The target is a Thoeris protein ThsB TIR-like domain-containing protein from the Terrabacteria group.

Target sequence: MSEMINIFIAHSGDDENYIDDFKALIGDKYTVRDSSLTKEDPNAAHNPEYIKSLIRSSIDWAGTVVVLIGEDTHTRDWVSWEIEYALKHGKNIVGVYLPGVENAILPEAIELYSNSIASWNSKSILDAINGNSVFENSDGTLKLFDGDGRATC

Starting minibinder: QEDFMTKEEKKIFKMFLMIALKKRVKYYIKQLKKVMKNSKNDDEESKELIKLIQKEIAKLIKKIKKAKQ

Predicted starting complex, target first:
Amino acid sequence: MSEMINIFIAHSGDDENYIDDFKALIGDKYTVRDSSLTKEDPNAAHNPEYIKSLIRSSIDWAGTVVVLIGEDTHTRDWVSWEIEYALKHGKNIVGVYLPGVENAILPEAIELYSNSIASWNSKSILDAINGNSVFENSDGTLKLFDGDGRATC
Amino acid sequence: QEDFMTKEEKKIFKMFLMIALKKRVKYYIKQLKKVMKNSKNDDEESKELIKLIQKEIAKLIKKIKKAKQ
Repeated sequence: MSEMINIFIAHSGDDENYIDDFKALIGDKYTVRDSSLTKEDPNAAHNPEYIKSLIRSSIDWAGTVVVLIGEDTHTRDWVSWEIEYALKHGKNIVGVYLPGVENAILPEAIELYSNSIASWNSKSILDAINGNSVFENSDGTLKLFDGDGRATC
Repeated sequence: QEDFMTKEEKKIFKMFLMIALKKRVKYYIKQLKKVMKNSKNDDEESKELIKLIQKEIAKLIKKIKKAKQ
């Protein structure tokens, strides 16, 4: 049984500071894990496959995988791997723009396959994690994929 | 981007694309209904937004048809 209350937040290490703020936006009904869990495991420093196993376990546990989107998220190797795993296992995939991000390029997997893309606000994020899709620009306005999924068409 | 994907992987990702596109159509239809309901006046801003949303829905439907075959 997939648990919609179980949230895994995929993020780069530089974005770790937003995790507590994200939890505050969605409230205490949800159980949250995030990418930083690999830093606290004493075995992680020496074994890349063990790191992947920790991430796989957390995605398996989650009903929703949230990907935090900063300016450089689209360039990170982990984004493709973790999102593909979540897709293959039927997870609710939600991209969330970090606050203050205006011109972020979406990771290709989020742009093509996500169930939602939300701006940094409680209403849209709660709709998205509960399976009620939203598609917003980073400022909360309606996102249109009108030939500008990249800088050019 | 998918030059090294197997035939099976390409089929699976086309399925994921199809699912995502259908969810987007539902979302944009919902947004279209909201704009039409809230637009009691024939103001040009609402008319332009309706046109943009209709265009987006048409593009998504075209992409769904292309992804089927």

All structures and outcomes here are a model's predictions, and none has been checked by experiment.

## Step 1: L17K

In the binder's first helix, Leu17 rests against target Tyr113, so what happens with L17K? The variant ranks lower than its parent, the best design so far. Lys17 still touches Tyr113, but binder Phe16 no longer does. A charged side chain probably suits this aromatic surface less well than leucine.

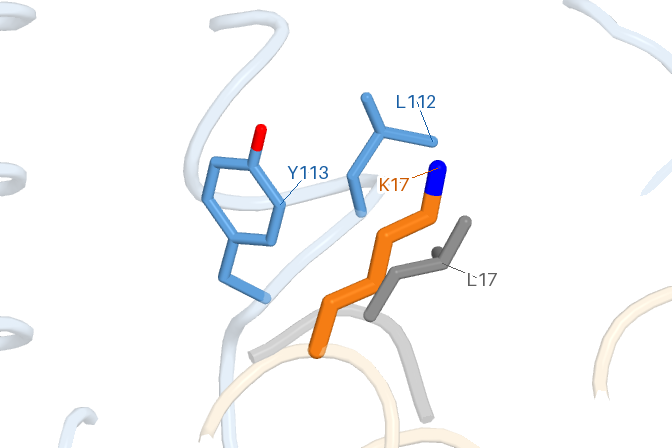
L17K beside target Leu112 and Tyr113, with the old side chain gray, the new one orange and target residues blue. Here and below, any dashes link polar atoms that lie close in one sampled model; a bond that most other predictions lack is treated as absent in the text.

## Step 2: Q1N

Does Q1N matter at the binder's tip, where Gln1 only grazes target Glu108? It is predicted to be harmless, though no gain, and the parent stays. Asn1 makes no lasting contact, so there is probably little at stake in this swap.

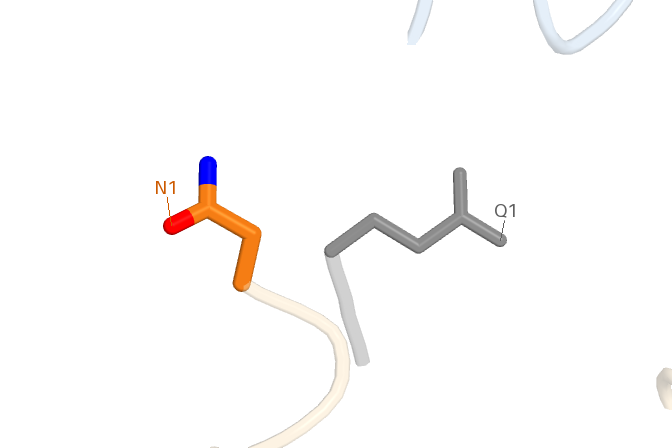
Q1N with the old binder overlaid on the new pose, and no target residue near enough to show.

## Step 3: F13L

Phe13, in the first helix, lies against target Glu84, Lys88 and Tyr113. How does F13L fare? It scores below the parent. Leu13 just brushes target Leu87 and Tyr113, suggesting that it is too small to cover the surface the ring spans.

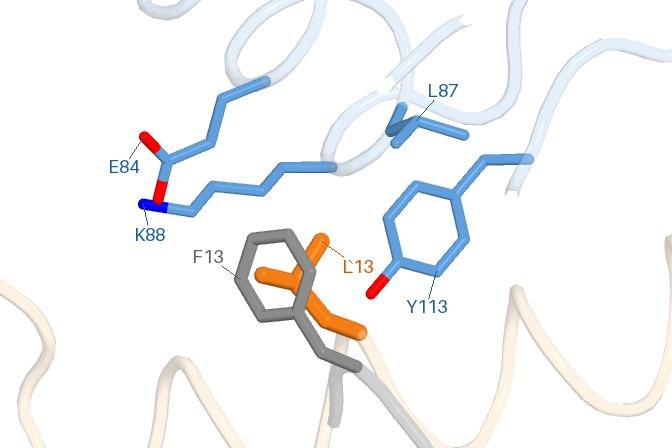
F13L among target Glu84, Leu87, Lys88 and Tyr113.

## Step 4: K63R

What does K63R do in the second helix, where Lys63 has no stable contact with the target? This design ranks higher and becomes the parent. Arg63 lies against target Leu112 and hydrogen bonds to its backbone, while binder Phe13 and Leu17 pick up target Leu87. Arginine's longer reach and broad, donor-rich tip probably allow a bond that lysine cannot hold.

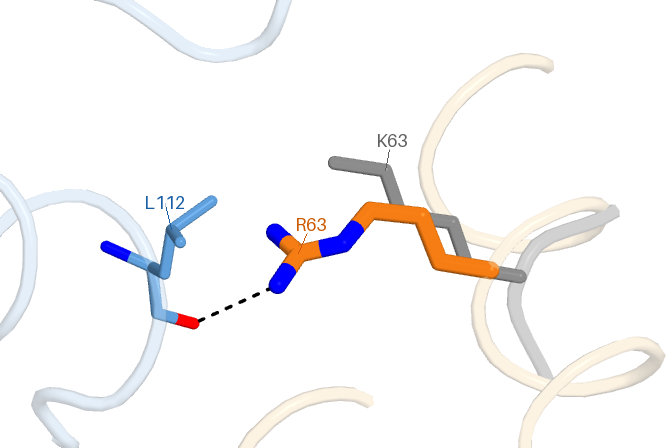
K63R near target Leu112, with the old binder overlaid on the new pose.

## Step 5: R63Q

With Arg63 now bonded to target Leu112, what is the effect of R63Q? The variant is inferior by the score, so arginine stays. Gln63 loses hold of the target. Glutamine can also donate hydrogen bonds, but is probably too short to do so here.

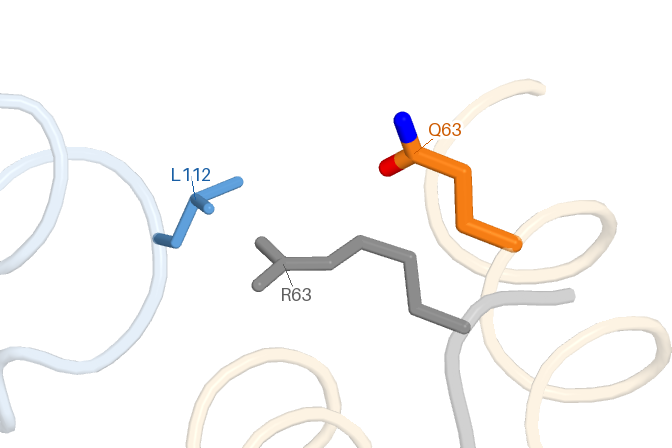
R63Q next to target Leu112.

## Step 6: Q1G

The parent's Gln1 has no consistent partner on the target. What comes of Q1G? It ranks lower. Gly1 has no partner either, and although some packing shifts along the first helix, the contacts offer no clear explanation.

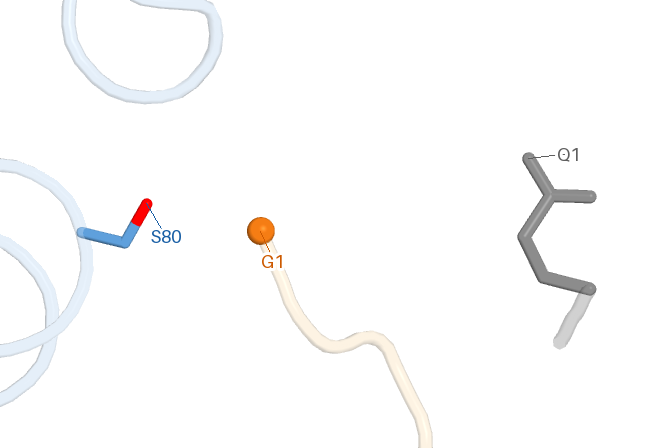
Q1G near target Ser80, with the old binder overlaid on the new pose.

## Step 7: Y28R

Tyr28, in the first helix, meets target Phe135, Leu142 and Lys143, and hydrogen bonds to the Lys143 backbone. How does the design respond to Y28R? It is far less likely to bind, by the model, which no longer places the binder with confidence. The aromatic ring probably anchors this largely hydrophobic patch in a way that flexible, charged arginine cannot.

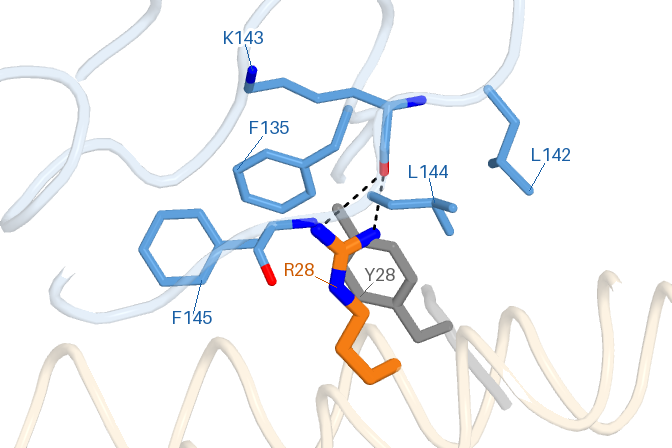
Y28R with target Phe135, Leu142, Lys143, Leu144 and Phe145.

## Step 8: L52F

What about L52F, where the second helix's Leu52 leans on target Leu144? The mutation is predicted to be harmful. Phe52 keeps the Leu144 contact, so the ring adds no new partner, but the contacts leave the drop itself unexplained.

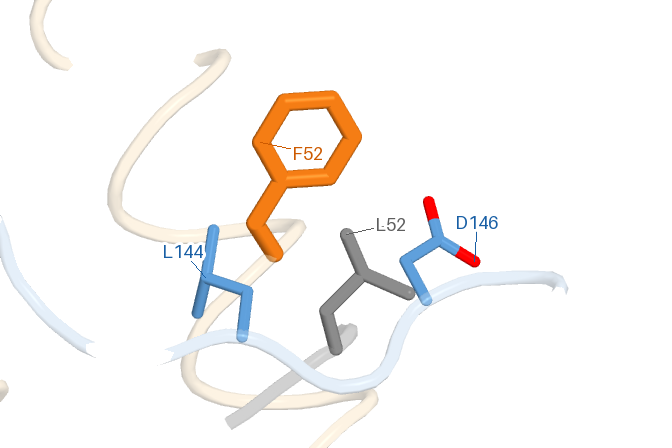
L52F beside target Leu144 and Asp146.

## Step 9: F13M, L17M, L52M, K59Q

Binder Phe13 and Leu17 share target Leu87 and Tyr113, Leu52 touches target Leu144, and Lys59 bonds to the backbone of target Phe145. How do F13M, L17M, L52M and K59Q perform together? They score below the parent. Met17 and Met52 keep their partners, but Met13 loses Tyr113 and Gln59 disengages. Losing the ring at 13 may contribute, as in step 3, though no mutation is isolated here.

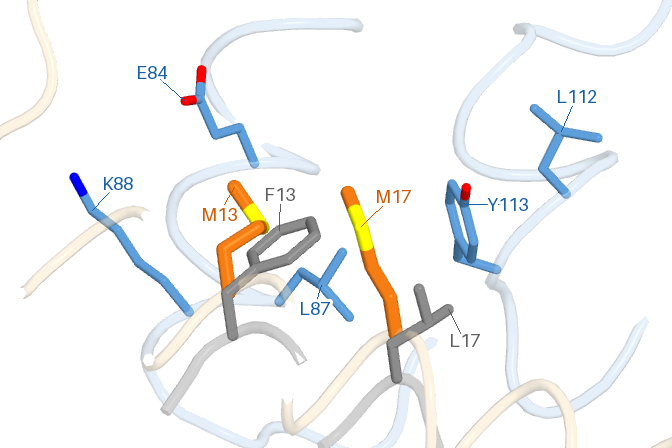
F13M and L17M with target Glu84, Leu87, Lys88, Leu112 and Tyr113.

## Step 10: E9D, K23D, L52I, E56L

In the first helix, Glu9 skims target Lys88 and Lys23 skims target Asn115; in the second, Leu52 touches target Leu144 and Glu56 bonds to the backbone of target Phe145. What follows from E9D, K23D, L52I and E56L? The combination ranks lower. Asp9 meets Lys88, Asp23 bonds to Asn115 and Ile52 keeps Leu144. However, leucine's side chain cannot replace the Glu56 hydrogen bond, and binder Arg63 loses its bond to target Leu112. These losses may outweigh the gains.

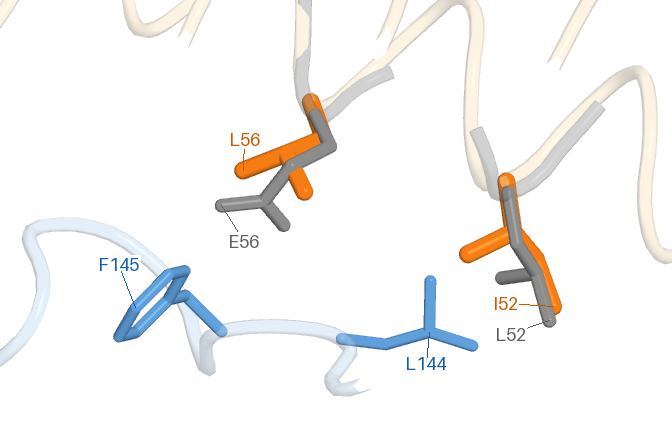
E56L and L52I against target Leu144 and Phe145.

## Step 11: Y27H

Tyr27, in the first helix, covers target Val134, Phe135 and Leu142 and bonds to the Phe135 backbone. Where does Y27H leave the design? It is less likely to bind, by the model. His27 retains Val134 and Phe135 but loses Leu142 and the hydrogen bond. Its smaller, more polar ring probably fits this hydrophobic surface less well.

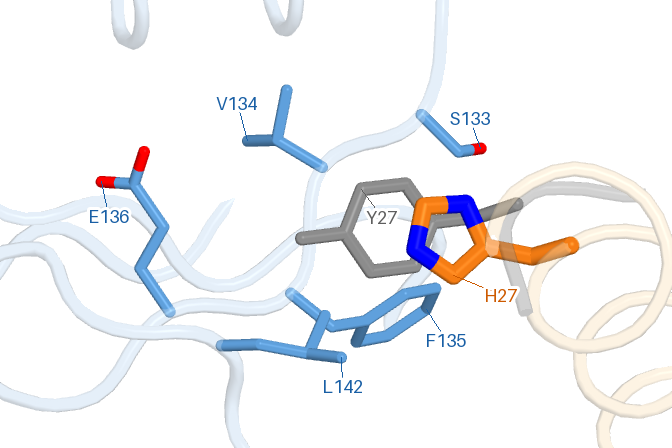
Y27H with target Ser133, Val134, Phe135, Glu136 and Leu142.

## Step 12: E2V, F16H, L52R, L60F

Binder Phe16 touches target Leu87, Lys88 and Gly90, and Leu52 touches target Leu144, while Glu2 near the tip and Leu60 in the second helix lack steady partners. What do E2V, F16H, L52R and L60F bring? The design is superior by the score, and all these mutations pass into the new parent.

Arg52 keeps Leu144 and adds a salt bridge to target Asp146, and Phe60 reaches target Phe145. His16 keeps Leu87 and Gly90, Val2 makes only glancing contact, and binder Glu9 settles against Lys88. The added charge pair and aromatic packing could both help, but credit belongs to the set.

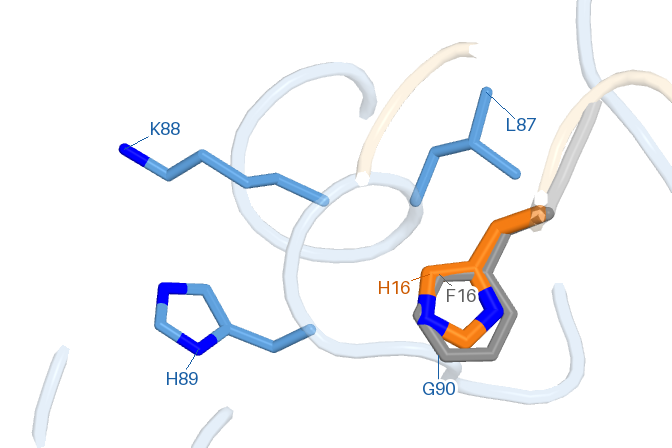
F16H beside target Leu87, Lys88, His89 and Gly90.

## Step 13: K59D

Lys59 bonds to the backbone of target Phe145, so what does reversing its charge with K59D do? The variant ranks about level with the parent, which is retained. Asp59 has no firm contact, suggesting that the lysine's bond contributes little.

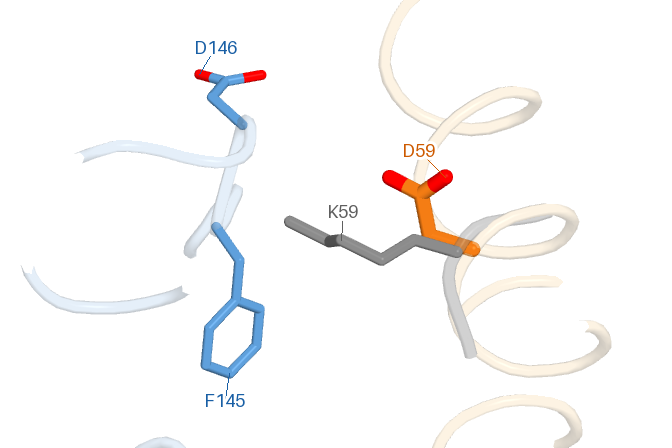
K59D near target Phe145 and Asp146.

## Step 14: F13E, Y28D, Q31V, I53M

Binder Phe13 sits by target Leu87 and Tyr113, Tyr28 spans the patch from target Phe135 to Phe145, and Gln31 and Ile53, one on each helix, touch target Leu142. What results from F13E, Y28D, Q31V and I53M? The design scores far below the parent, and no reliable pose emerges. Putting acids in place of rings on hydrophobic surfaces is the likely cause, in line with steps 3 and 7, although the mutations cannot be separated.

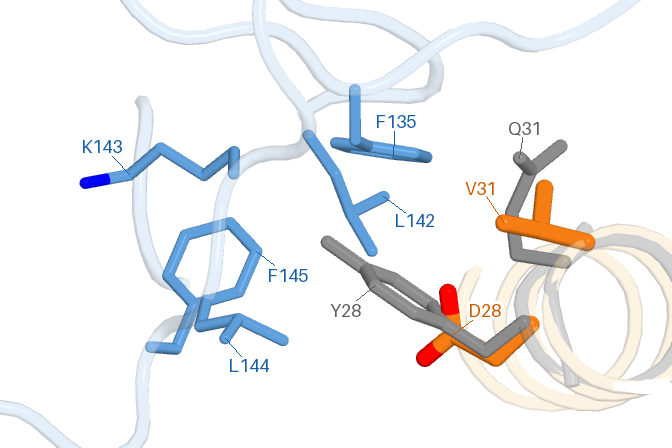
Y28D and Q31V overlaid on the earlier design's pose, with target Phe135, Leu142, Lys143, Leu144 and Phe145.

## Step 15: Y27F

What happens when Y27F removes the hydroxyl from Tyr27, which bonds to the backbone of target Phe135? The change is predicted to be harmless but no improvement, so tyrosine remains. Phe27 loses the bond yet still covers target Val134, Phe135 and Leu142. Read alongside step 11, this suggests that the ring's packing matters more than the hydrogen bond.

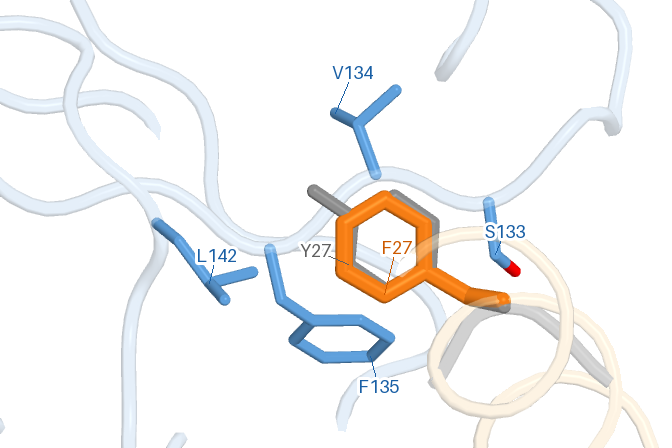
Y27F with target Ser133, Val134, Phe135 and Leu142.

## Step 16: E9D

Binder Glu9 now forms a salt bridge with target Lys88. How does E9D do alone? It scores about the same, leaving the parent in place. Asp9 keeps both the packing and the salt bridge, so either acid seems able to reach the flexible lysine.

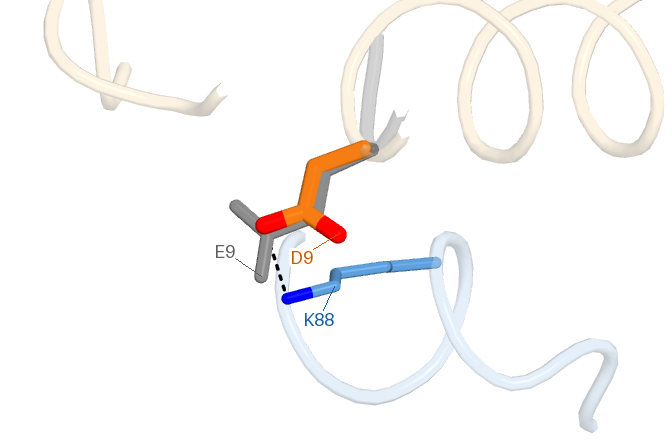
E9D facing target Lys88.

## Step 17: E9Y

And what if E9Y puts a ring where Glu9 pairs with target Lys88? This variant ranks lower. Tyr9 still lies against Lys88 but cannot form the salt bridge, which suggests that negative charge is what counts here.

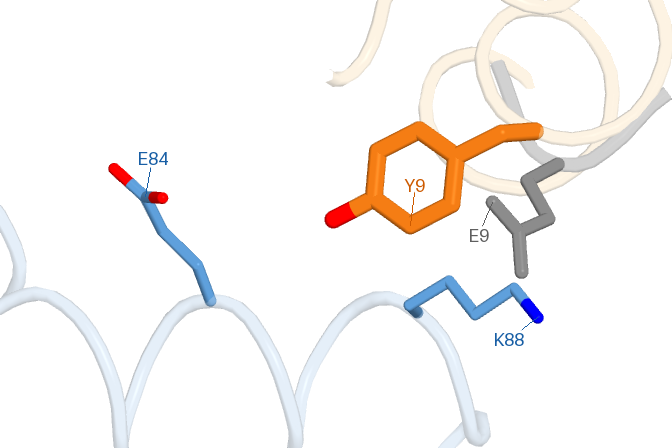
E9Y beside target Glu84 and Lys88.

## Step 18: E9M, L17Y, Y28Q, F60M

Binder Glu9 pairs with target Lys88, Leu17 touches target Leu87 and Tyr113, and Tyr28 and Phe60 both meet target Phe145. How do E9M, L17Y, Y28Q and F60M fare? Together they are predicted to be very harmful, and the pose shifts. Met9 gives up the salt bridge, Tyr17 trades Leu87 for target Cys153, and Met60 stays on Phe145. Gln28 keeps the bond to the target's Lys143 backbone but none of the ring's packing. That loss is a plausible main cause, given step 7, but is not isolated.

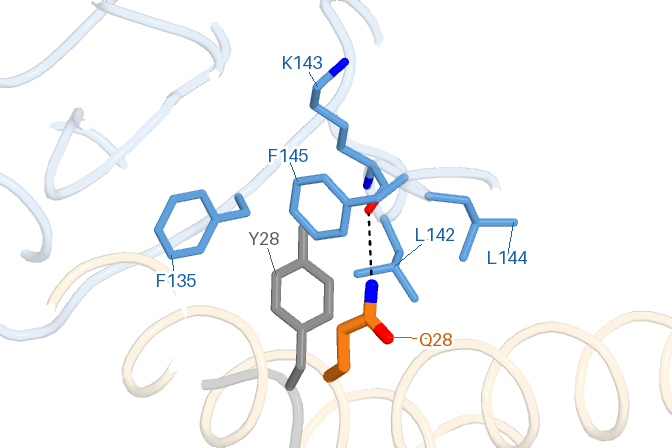
Y28Q with target Phe135, Leu142, Lys143, Leu144 and Phe145.

## Step 19: R52Y

Binder Arg52 rests on target Leu144 and pairs with target Asp146. What does R52Y change? The design ranks about even with the parent, and arginine is kept. Tyr52 holds Leu144 without the salt bridge, so that charge pair appears dispensable, or the ring makes up for it.

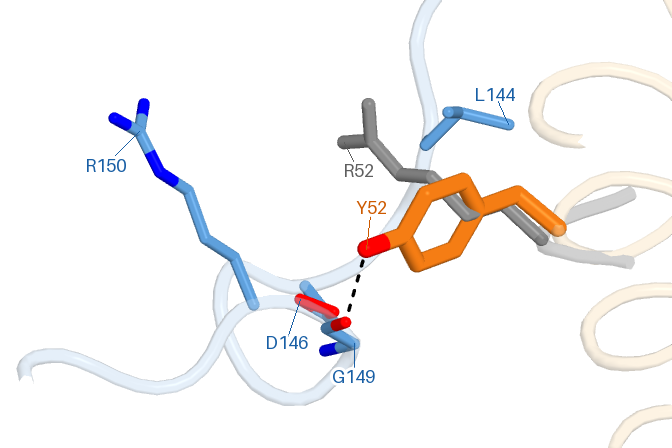
R52Y with target Leu144, Asp146, Gly149 and Arg150.

## What the target wants

The best design comes from step 12, carries E2V, F16H, L52R, L60F and K63R, and ranks higher than the start, with a confidently predicted interface.

Final sequence: QVDFMTKEEKKIFKMHLMIALKKRVKYYIKQLKKVMKNSKNDDEESKELIKRIQKEIAKFIKRIKKAKQ

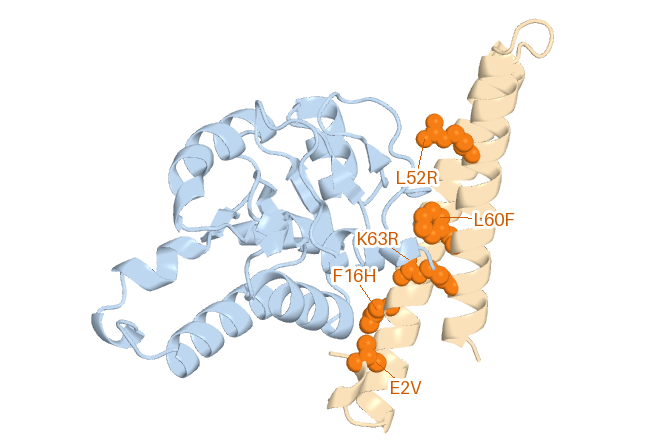
The final complex, with the target pale blue, the binder pale orange and side chains that differ from the start as orange spheres.

The predictions favor aromatic rings on the target's hydrophobic surfaces. Binder Tyr28, against target Phe135, Leu142 and Phe145, looks most important, since every variant replacing it ranks far lower. Beside it, position 27 takes tyrosine or phenylalanine. Around target Leu87 and Tyr113, the model prefers phenylalanine at binder position 13 and leucine over lysine at 17.

Among polar contacts, the predictions favor an acid at binder position 9 for target Lys88, and arginine at 63 for the backbone of target Leu112. Binder Arg24, which bonds to target Ile110, Glu111 and Ser114, is never varied, while His16, Glu56 and Phe60 are tested only in groups. Positions 52 and 59 allow some variation, accepting tyrosine and aspartate respectively.

The changes to avoid, by these predictions, are smaller or charged replacements for the rings at 13, 27 and 28, loss of the acid at 9, and a shorter side chain at 63.